# Editing a nanobody against a molybdopterin synthase sulfur carrier subunit

The starting design was a nanobody modelled against the molybdopterin synthase sulfur carrier subunit from Bacteroidota, with CDR3 along a target strand and CDR1 and CDR2 against an acidic helix. All structures and binding effects here are model predictions, not experimental findings.

Target sequence: MEITVLAFGIAKDIFGRESVQISLGKNTDIASLKEILEEQYPKLKELASYMIAVNDEYAHADIVINTGDEIAIIPPVSGG

Starting design: EVQLVESGGGLVQPGGSLRLSCAASGFTSSSSNIIHWVRRAPGKGEELVARLIVRVDDTYYADSVKGRFTISADISKNTAYLQMNSLRVEDTAVYYCARYEVTLGSDGTIVATLHWGQGTLVTVSS

The two are predicted to dock like this:
């Protein structure tokens, strides 16, 4: 299945773009997606904490990703 | 060439134990030690039984097997394991291991492919 991961804030700088296309296997959960992204974009490991949102809701690591889900990387709040 | 070979299946009585092994070879990707055990019971679809992310030692277990099954890996042998204790008749299935290979496509797309073994049959019957 093909998934688009949207990038916000500093995540755009890390990806070098507003989104990344990922082809995933069946039965892939959020924790696996995080591992795949962090291996390809090691700077994600350096964020204090970031969240993954699925369909505009923060997702637990064990949530299985389905075709058509909207995935977003939400970086930690940057202070003024 | 990527290969996954499962072994350790067989016939066991209810309450018994089995240890499945999944030996991997031919992986050229840079780190995707994300390992799945999936089972398919007769006449049923696939069920994700367990998943291990080796780098961070993060595990998932289906509710049907929590407390009875344990996923592990020996990186030096490039082998994953599924320890199955307190087996029940409903655990009867063909068990498959699967492992990600992650590559970067020519258009910048990340391609995370699950490679599957041939499966090993586990039969739980008195």
């Amino acid at each position: 299945m093909e998934i688009t991961v949207l990038a916000f804030g500093i995540a755009k700088d890390i990806f070098g773009r507003e989104s990344v296309q990922i082809s995933l296997g069946k039965n892939t959960d959020i924790a696996s997606l995080k591992e795949i992204l962090e291996e390809q974009y090691p700077k994600l490991k350096e964020l204090a904490s970031y969240m993954i949102a699925v369909n505009d809701e923060y997702a637990h690591a064990d949530i299985v990703i389905n075709t058509g889900d909207e995935i977003a990387i939400i970086p930690p709040v940057s202070g003024g | 060439e990527v290969q996954l070979v499962e072994s350790g299946g067989g016939l066991v009585q209810p309450g018994g134990s089995l240890r499945l092994s999944c030996a991997a070879s031919g992986f050229t990707s840079s780190s995707s030690n994300i390992i799945h055990w999936v089972r398919r019971a007769p006449g049923k679809g696939e069920e994700l039984v367990a998943r291990l992310i080796v780098r961070v030692d993060d595990t998932y277990y289906a509710d049907s097997v929590k407390g009875r099954f344990t996923i592990s890996a020996d990186i030096s042998k490039n082998t994953a394991y599924l320890q199955m204790n307190s087996l029940r008749v409903e655990d009867t299935a063909v068990y498959y291991c699967a492992r990600y290979e992650v590559t970067l496509g020519s258009d910048g797309t990340i391609v995370a492919t699950l490679h599957w073994g041939q499966g090993t049959l586990v039969t739980v019957s008195s």

Numbering is sequential along each chain, and residues belong to the binder unless marked as the target's. I110 and A112 formed backbone hydrogen bonds to the strand, while the I110 side chain lay between strand and helix. R51 and R55 made salt bridges to acidic target residues. Each variant was built on and compared with the best design so far, called the reference.

## 1. I53W+I110N+L114D

I53 rested against target A31 and E35, I110 against target V20, I22, Q40 and Y41, and L114 against target G25. The edits were predicted to render the binder far less potent. No reliable binding mode emerged, possibly because asparagine suited the largely hydrophobic surroundings of position 110 poorly.

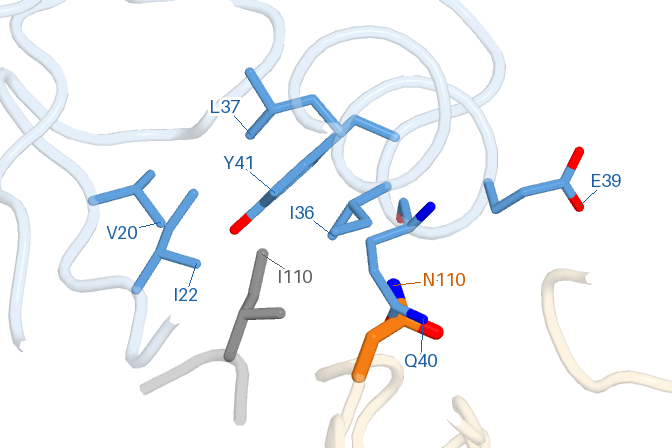
I110N overlaid on the reference pose, with the old side chain gray, the new one orange and target residues, including V20, I22 and Y41, blue. Throughout, dashed lines are the polar contacts of just the one model drawn; the text counts only contacts that most of the models share.

## 2. R55N+Y100E+I110V

R55 formed salt bridges with target E35 and E38. Y100 hydrogen-bonded to target G25 and T28 and touched target I36, and I110 lay between strand and helix. The predicted effect on affinity was strongly detrimental. The binder could not be placed with confidence. Removing a positive charge and adding a negative one probably clashed with this acidic surface.

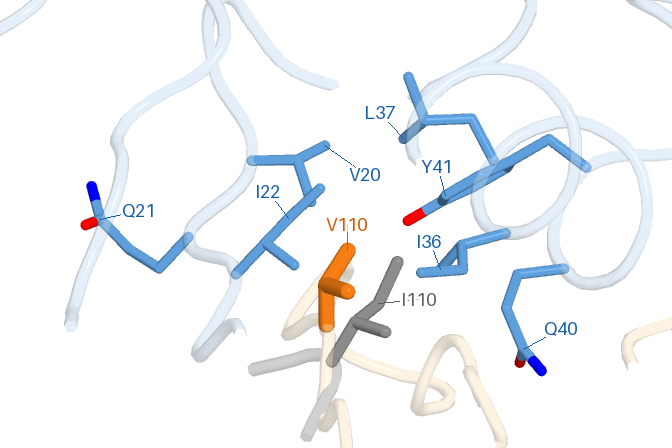
I110V overlaid on the reference pose, among target V20, I22 and Y41.

## 3. S31N+I110T+A112K

S31 touched target E39, while I110 and A112 paired with the target strand. Carrying these edits, the modelled complex appeared far less stable than the reference. Its arrangement was uncertain. Threonine may have supplied too little hydrophobic surface, or lysine may have lacked room.

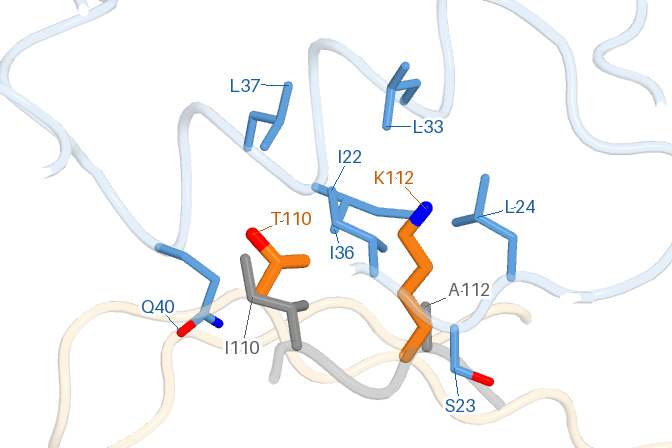
I110T+A112K overlaid on the reference pose, near target I22, S23, L24 and I36.

## 4. I53K+G108W+I110F

I53 met target A31 and E35, G108 grazed target R17, and I110 sat beside target I22 and Y41. With these edits present, the binder's hold was expected to loosen greatly. No dependable contacts could be assigned, though the aromatic side chains may have crowded CDR3 away from the strand.

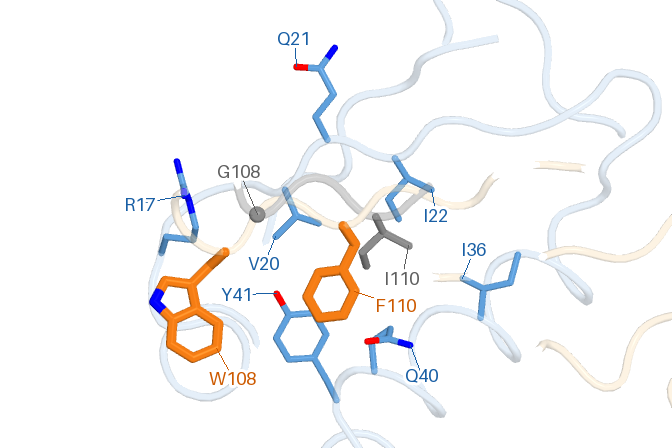
I110F+G108W near target R17, V20, I22 and Y41.

## 5. S30E+R51N+T109L

S30 brushed target E39, R51 formed a salt bridge with target D29, and T109 touched target Q21. The edits rendered the binder far less potent in the prediction, leaving its position unresolved. Losing the salt bridge and bringing glutamate near the acidic helix were both plausible causes.

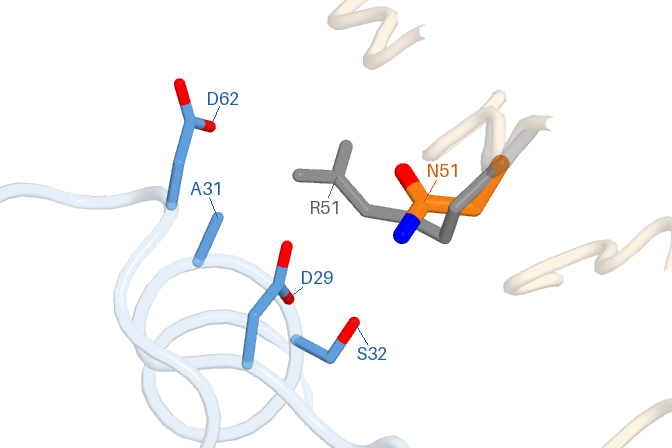
R51N overlaid on the reference pose, near target D29, A31, S32 and D62.

## 6. N33V+Y100V+V102T

N33 had no steady target contact, Y100 engaged target G25, T28 and I36, and V102 touched target I36 and Q40. The computed effect on affinity was beneficial, and this variant became the reference.

V100 kept only target I36, and T102 only target Q40. Binder S32 gained a hydrogen bond to target E35, while I34 lost touch with target I36. The tyrosine's hydrogen bonds were evidently dispensable. A smaller residue may have let CDR1 settle differently against the helix, although no edit was tested alone.

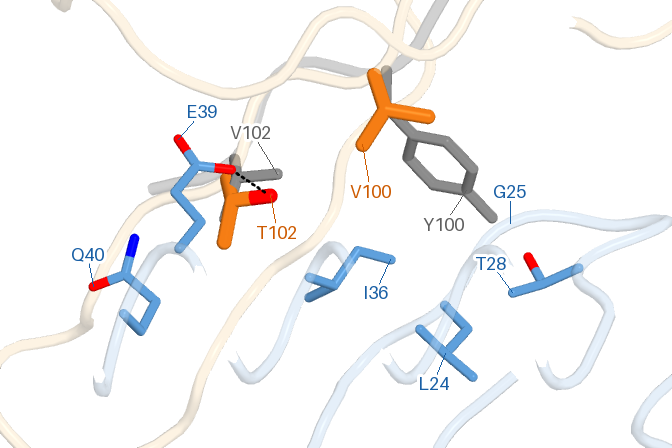
Y100V+V102T near target G25, T28, I36 and Q40.

## 7. R55M+V100G+L114W

R55 bridged to target E35 and E38, V100 touched target I36, and L114 lay against target G25. With these edits, the predicted complex appeared much less stable than the reference and had no well-defined geometry. Methionine cannot form salt bridges and glycine offers no side chain, so either loss could have contributed.

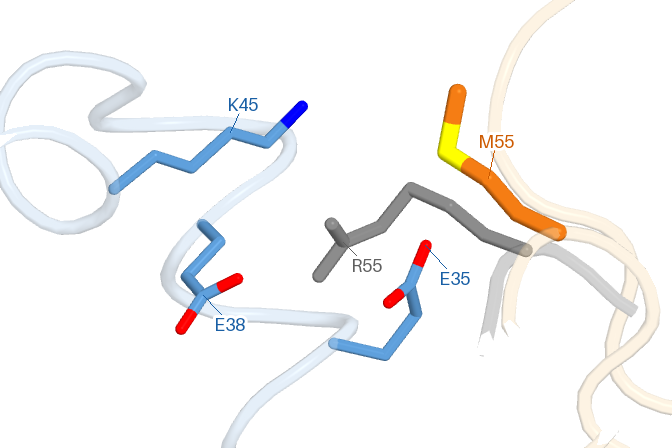
R55M beside target E35, E38 and K45.

## 8. S31N+R55D+I110L

S31 lightly touched target E39, R55 paired with target E35 and E38, and I110 contacted target V20, I22, Q40 and Y41. With the edits in place, the binder's hold was predicted to loosen.

D55 lost the salt bridges and put a negative charge near target E35. L110 kept the strand pairing but no longer reached target Y41. N31 changed little, and T102 gained contact with target I36. Charge reversal seemed the likeliest cost, perhaps compounded by leucine's different shape.

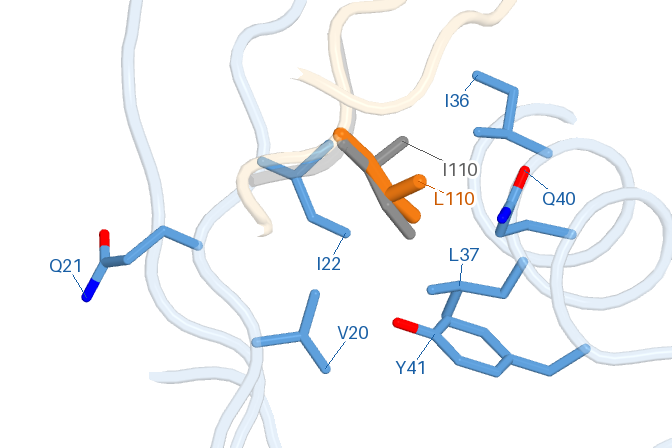
I110L among target V20, I22, Q40 and Y41.

## 9. S31N+I110R+L114S

S31 skimmed target E39, I110 filled the space between strand and helix, and L114 met target G25. The edits were computed to make the binder far less potent. No convincing complex formed in the model, plausibly because a long, charged arginine was costly to bury at position 110.

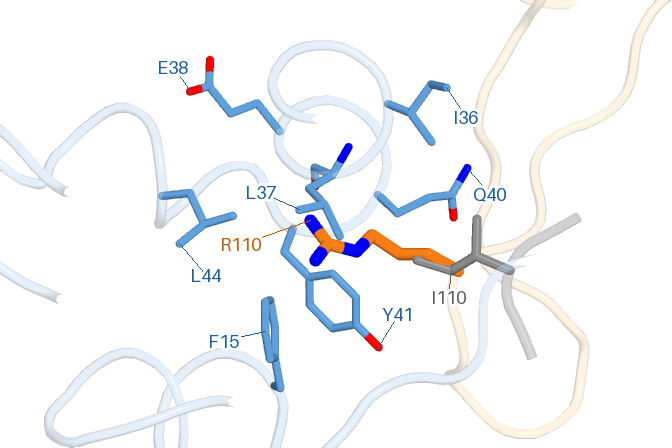
I110R overlaid on the reference pose, near target F15, L37, Y41 and L44.

## 10. S29N+S32R+T109S

S29 had no lasting target contact, binder S32 hydrogen-bonded to target E35, and T109 touched target Q21. Essentially no effect on affinity was expected, and the reference stayed.

R32 formed salt bridges with target E35 and E38, N29 grazed target E39, and S109 still met target Q21. T102 and L104 also gained contacts with the helix. These additions did not explain the flat result, though exposed salt bridges often barely repay the cost of displacing water.

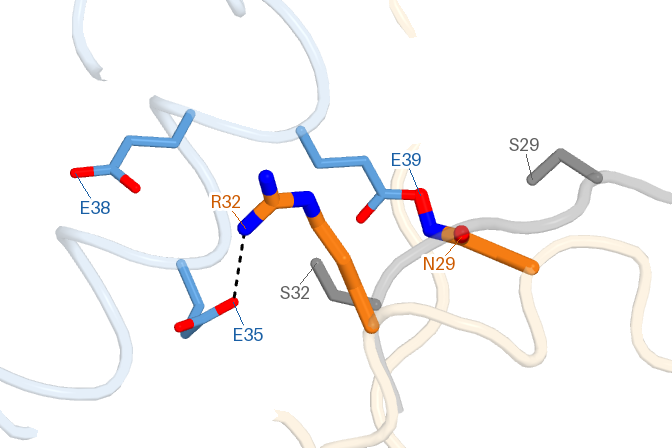
S32R+S29N beside target E35, E38 and E39.

## 11. T28P+S32I+D57G

Binder T28 and D57 made no steady target contacts, while binder S32 hydrogen-bonded to target E35. Carrying these edits, the modelled complex appeared about as stable as the reference, which was retained. I32 traded the hydrogen bond for contact with target I36 and E39. T102 shifted from target Q40 to target I36, which A112 ceased to touch. Gains and losses may have cancelled.

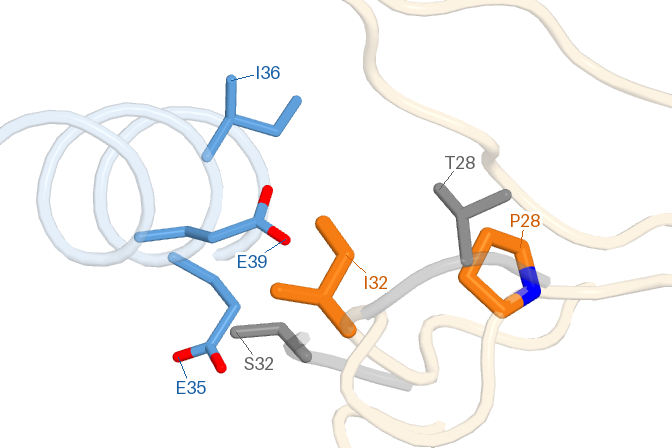
S32I+T28P with target E35, I36 and E39.

## 12. S31H+S32H+R51Q

Binder S31 and S32 faced target E39 and E35 respectively, and R51 paired with target D29. Given these edits, the binder's hold was expected to weaken sharply. No trustworthy placement was found. As in variant 5, loss of the R51 salt bridge was a suspect, but adjacent histidines could also have crowded the helix.

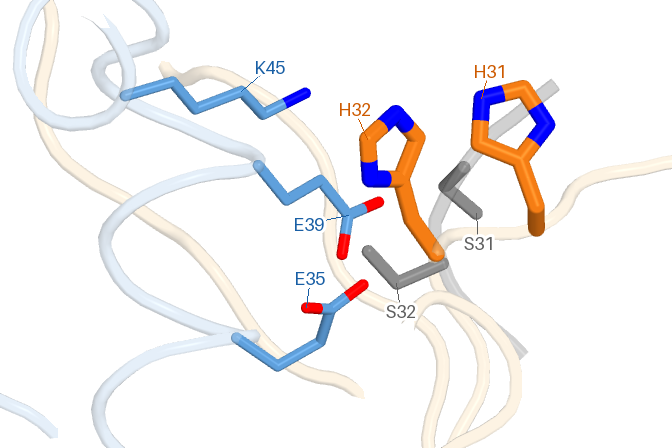
S32H+S31H overlaid on the reference pose, near target E35, E39 and K45.

## 13. V54A+T109S+L114D

V54 had no steady target contact, T109 touched target Q21, and L114 rested on target G25. The edits were predicted to render the binder more potent, and this variant became the reference.

S109 retained its contact, A54 gained none, and D114 only brushed target G25 and K26. T102 gained contact with target I36 and a hydrogen bond to target Q40, which L104 now also touched. CDR3 may have seated better, or aspartate may have suited the nearby lysine. Variant 10 had shown T109S and the same gains without improving, so those contacts were at most a partial explanation.

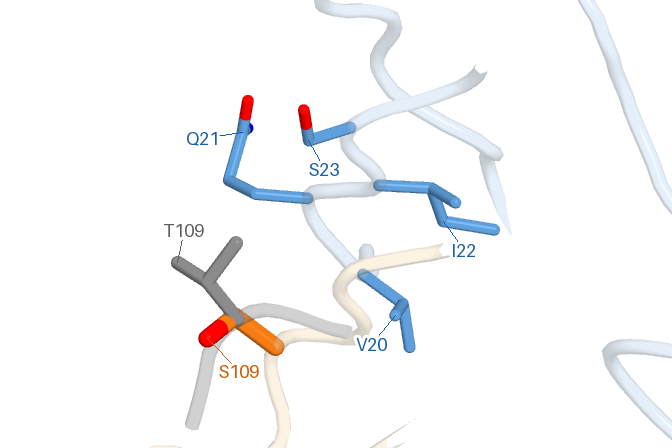
T109S beside target V20, Q21, I22 and S23.

## 14. S30G+S32P+D107S

S30 had no regular target contact, binder S32 hydrogen-bonded to target E35 and E39, and the D107 backbone bonded to target R17. The predicted effect on affinity was detrimental.

P32 touched target E39 without hydrogen bonding, G30 grazed the same residue, and S107 kept the backbone bond. T102 lost its hydrogen bonds to target E39 and Q40, and L104 lost contact with target Y41. Proline, which lacks both a hydroxyl and a backbone NH, probably disturbed this polar network.

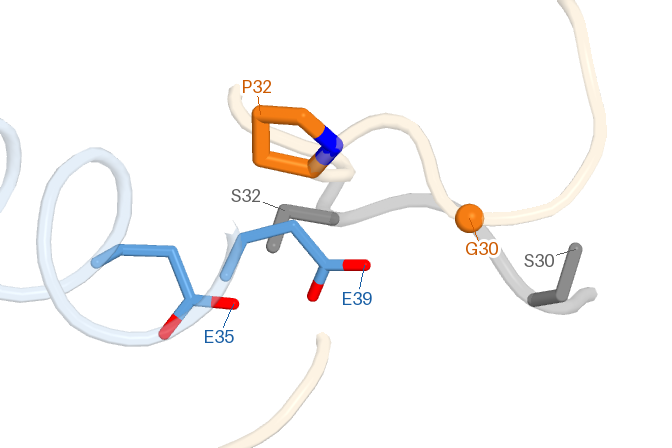
S32P+S30G near target E35 and E39.

## 15. V33I+T103S+G105L

V33 and G105 lacked steady target contacts, and T103 only skimmed target Q40. With these edits, the computed complex appeared about as stable as the reference, so they were not adopted. The L104 backbone gained a hydrogen bond to target Q40, but the edited residues remained peripheral, which probably explained the tolerance.

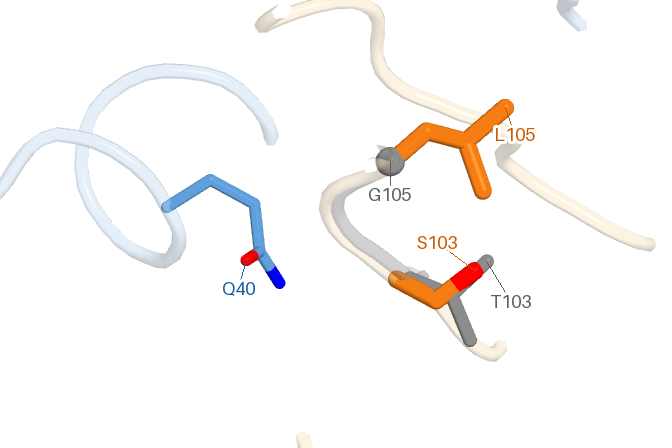
T103S+G105L with target Q40.

## 16. S32H+V100I+T102Y

Binder S32 hydrogen-bonded to target E35 and E39, and T102 to target E39 and Q40. Both V100 and T102 touched target I36. With these edits present, the binder's hold was predicted to loosen greatly. Its orientation could not be established. All three side chains grew, suggesting too much bulk against the helix.

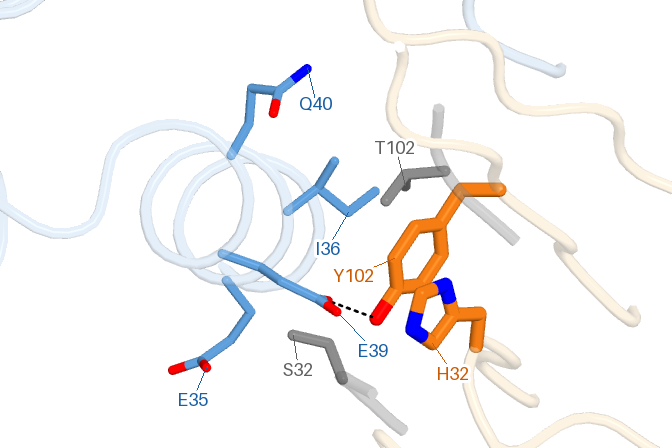
T102Y+S32H beside target E35, I36, E39 and Q40.

## 17. S30G+V56T+G105L

None of S30, V56 and G105 consistently touched the target. The edits were predicted to make the binder more potent, and this variant became the reference. The new residues made no steady contacts either, so the interface did not explain the gain. An effect on loop shape was possible.

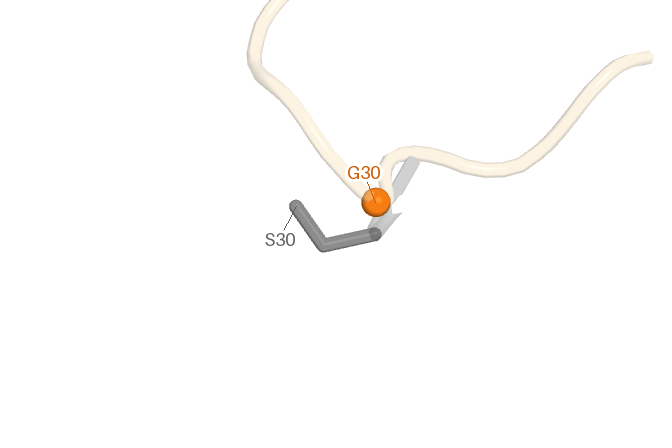
S30G, with no target residue close enough to be drawn.

## 18. R55H+L104T+D107F

R55 bridged to target E35 and E38, L104 lay against target Q40 and Y41, and the D107 backbone bonded to target R17. The expected effect on affinity was strongly detrimental.

H55 made only a hydrogen bond to target E35, and T104 only a hydrogen bond to target Q40, while F107 kept the backbone bond. S109 lost contact with target Q21, and I110 with target L37. The new hydrogen bonds probably could not replace the salt bridges and hydrophobic packing.

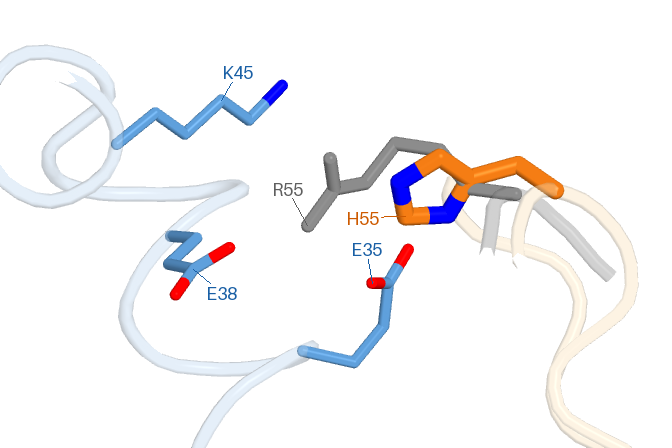
R55H beside target E35, E38 and K45.

## The final design and what the target wants

Variant 17 was the best design overall, combining N33V+Y100V+V102T, V54A+T109S+L114D and S30G+V56T+G105L. It was predicted to bind far better than the starting design, with moderate confidence in the modelled interface.

Final design: EVQLVESGGGLVQPGGSLRLSCAASGFTSGSSVIIHWVRRAPGKGEELVARLIARTDDTYYADSVKGRFTISADISKNTAYLQMNSLRVEDTAVYYCARVETTLLSDGSIVATDHWGQGTLVTVSS

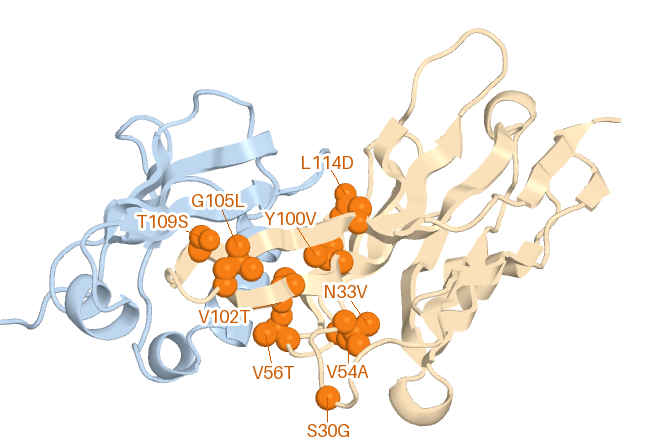
The whole final complex, with the target pale blue, the binder pale orange and side chains that differ from the start as orange spheres.

The predictions favored a CDR3 paired with target Q21 and S23 through the backbones of I110 and A112, with isoleucine at 110 reaching target V20, I22, L37 and Y41. They also favored arginine at 51 for target D29 and at 55 for target E35 and E38. Every variant that replaced I110, R51 or R55 fared worse, although each carried other edits too.

Against the helix, the favored designs kept hydrophobic I34, I53 and L104, and combined a compact V100 on target I36 with a small, polar T102 bonded to target E39 and Q40. Binder position 32 hydrogen-bonded well as serine, but variants with arginine or isoleucine there did about as well. Position 114 did not need to remain hydrophobic.

The predictions argued against acidic residues facing the acidic helix, polar, charged or aromatic replacements at 110, proline or histidine at 32, and added bulk at 100 and 102 together. All the predicted gains came from adjustments that left the strand pairing and the arginine salt bridges intact.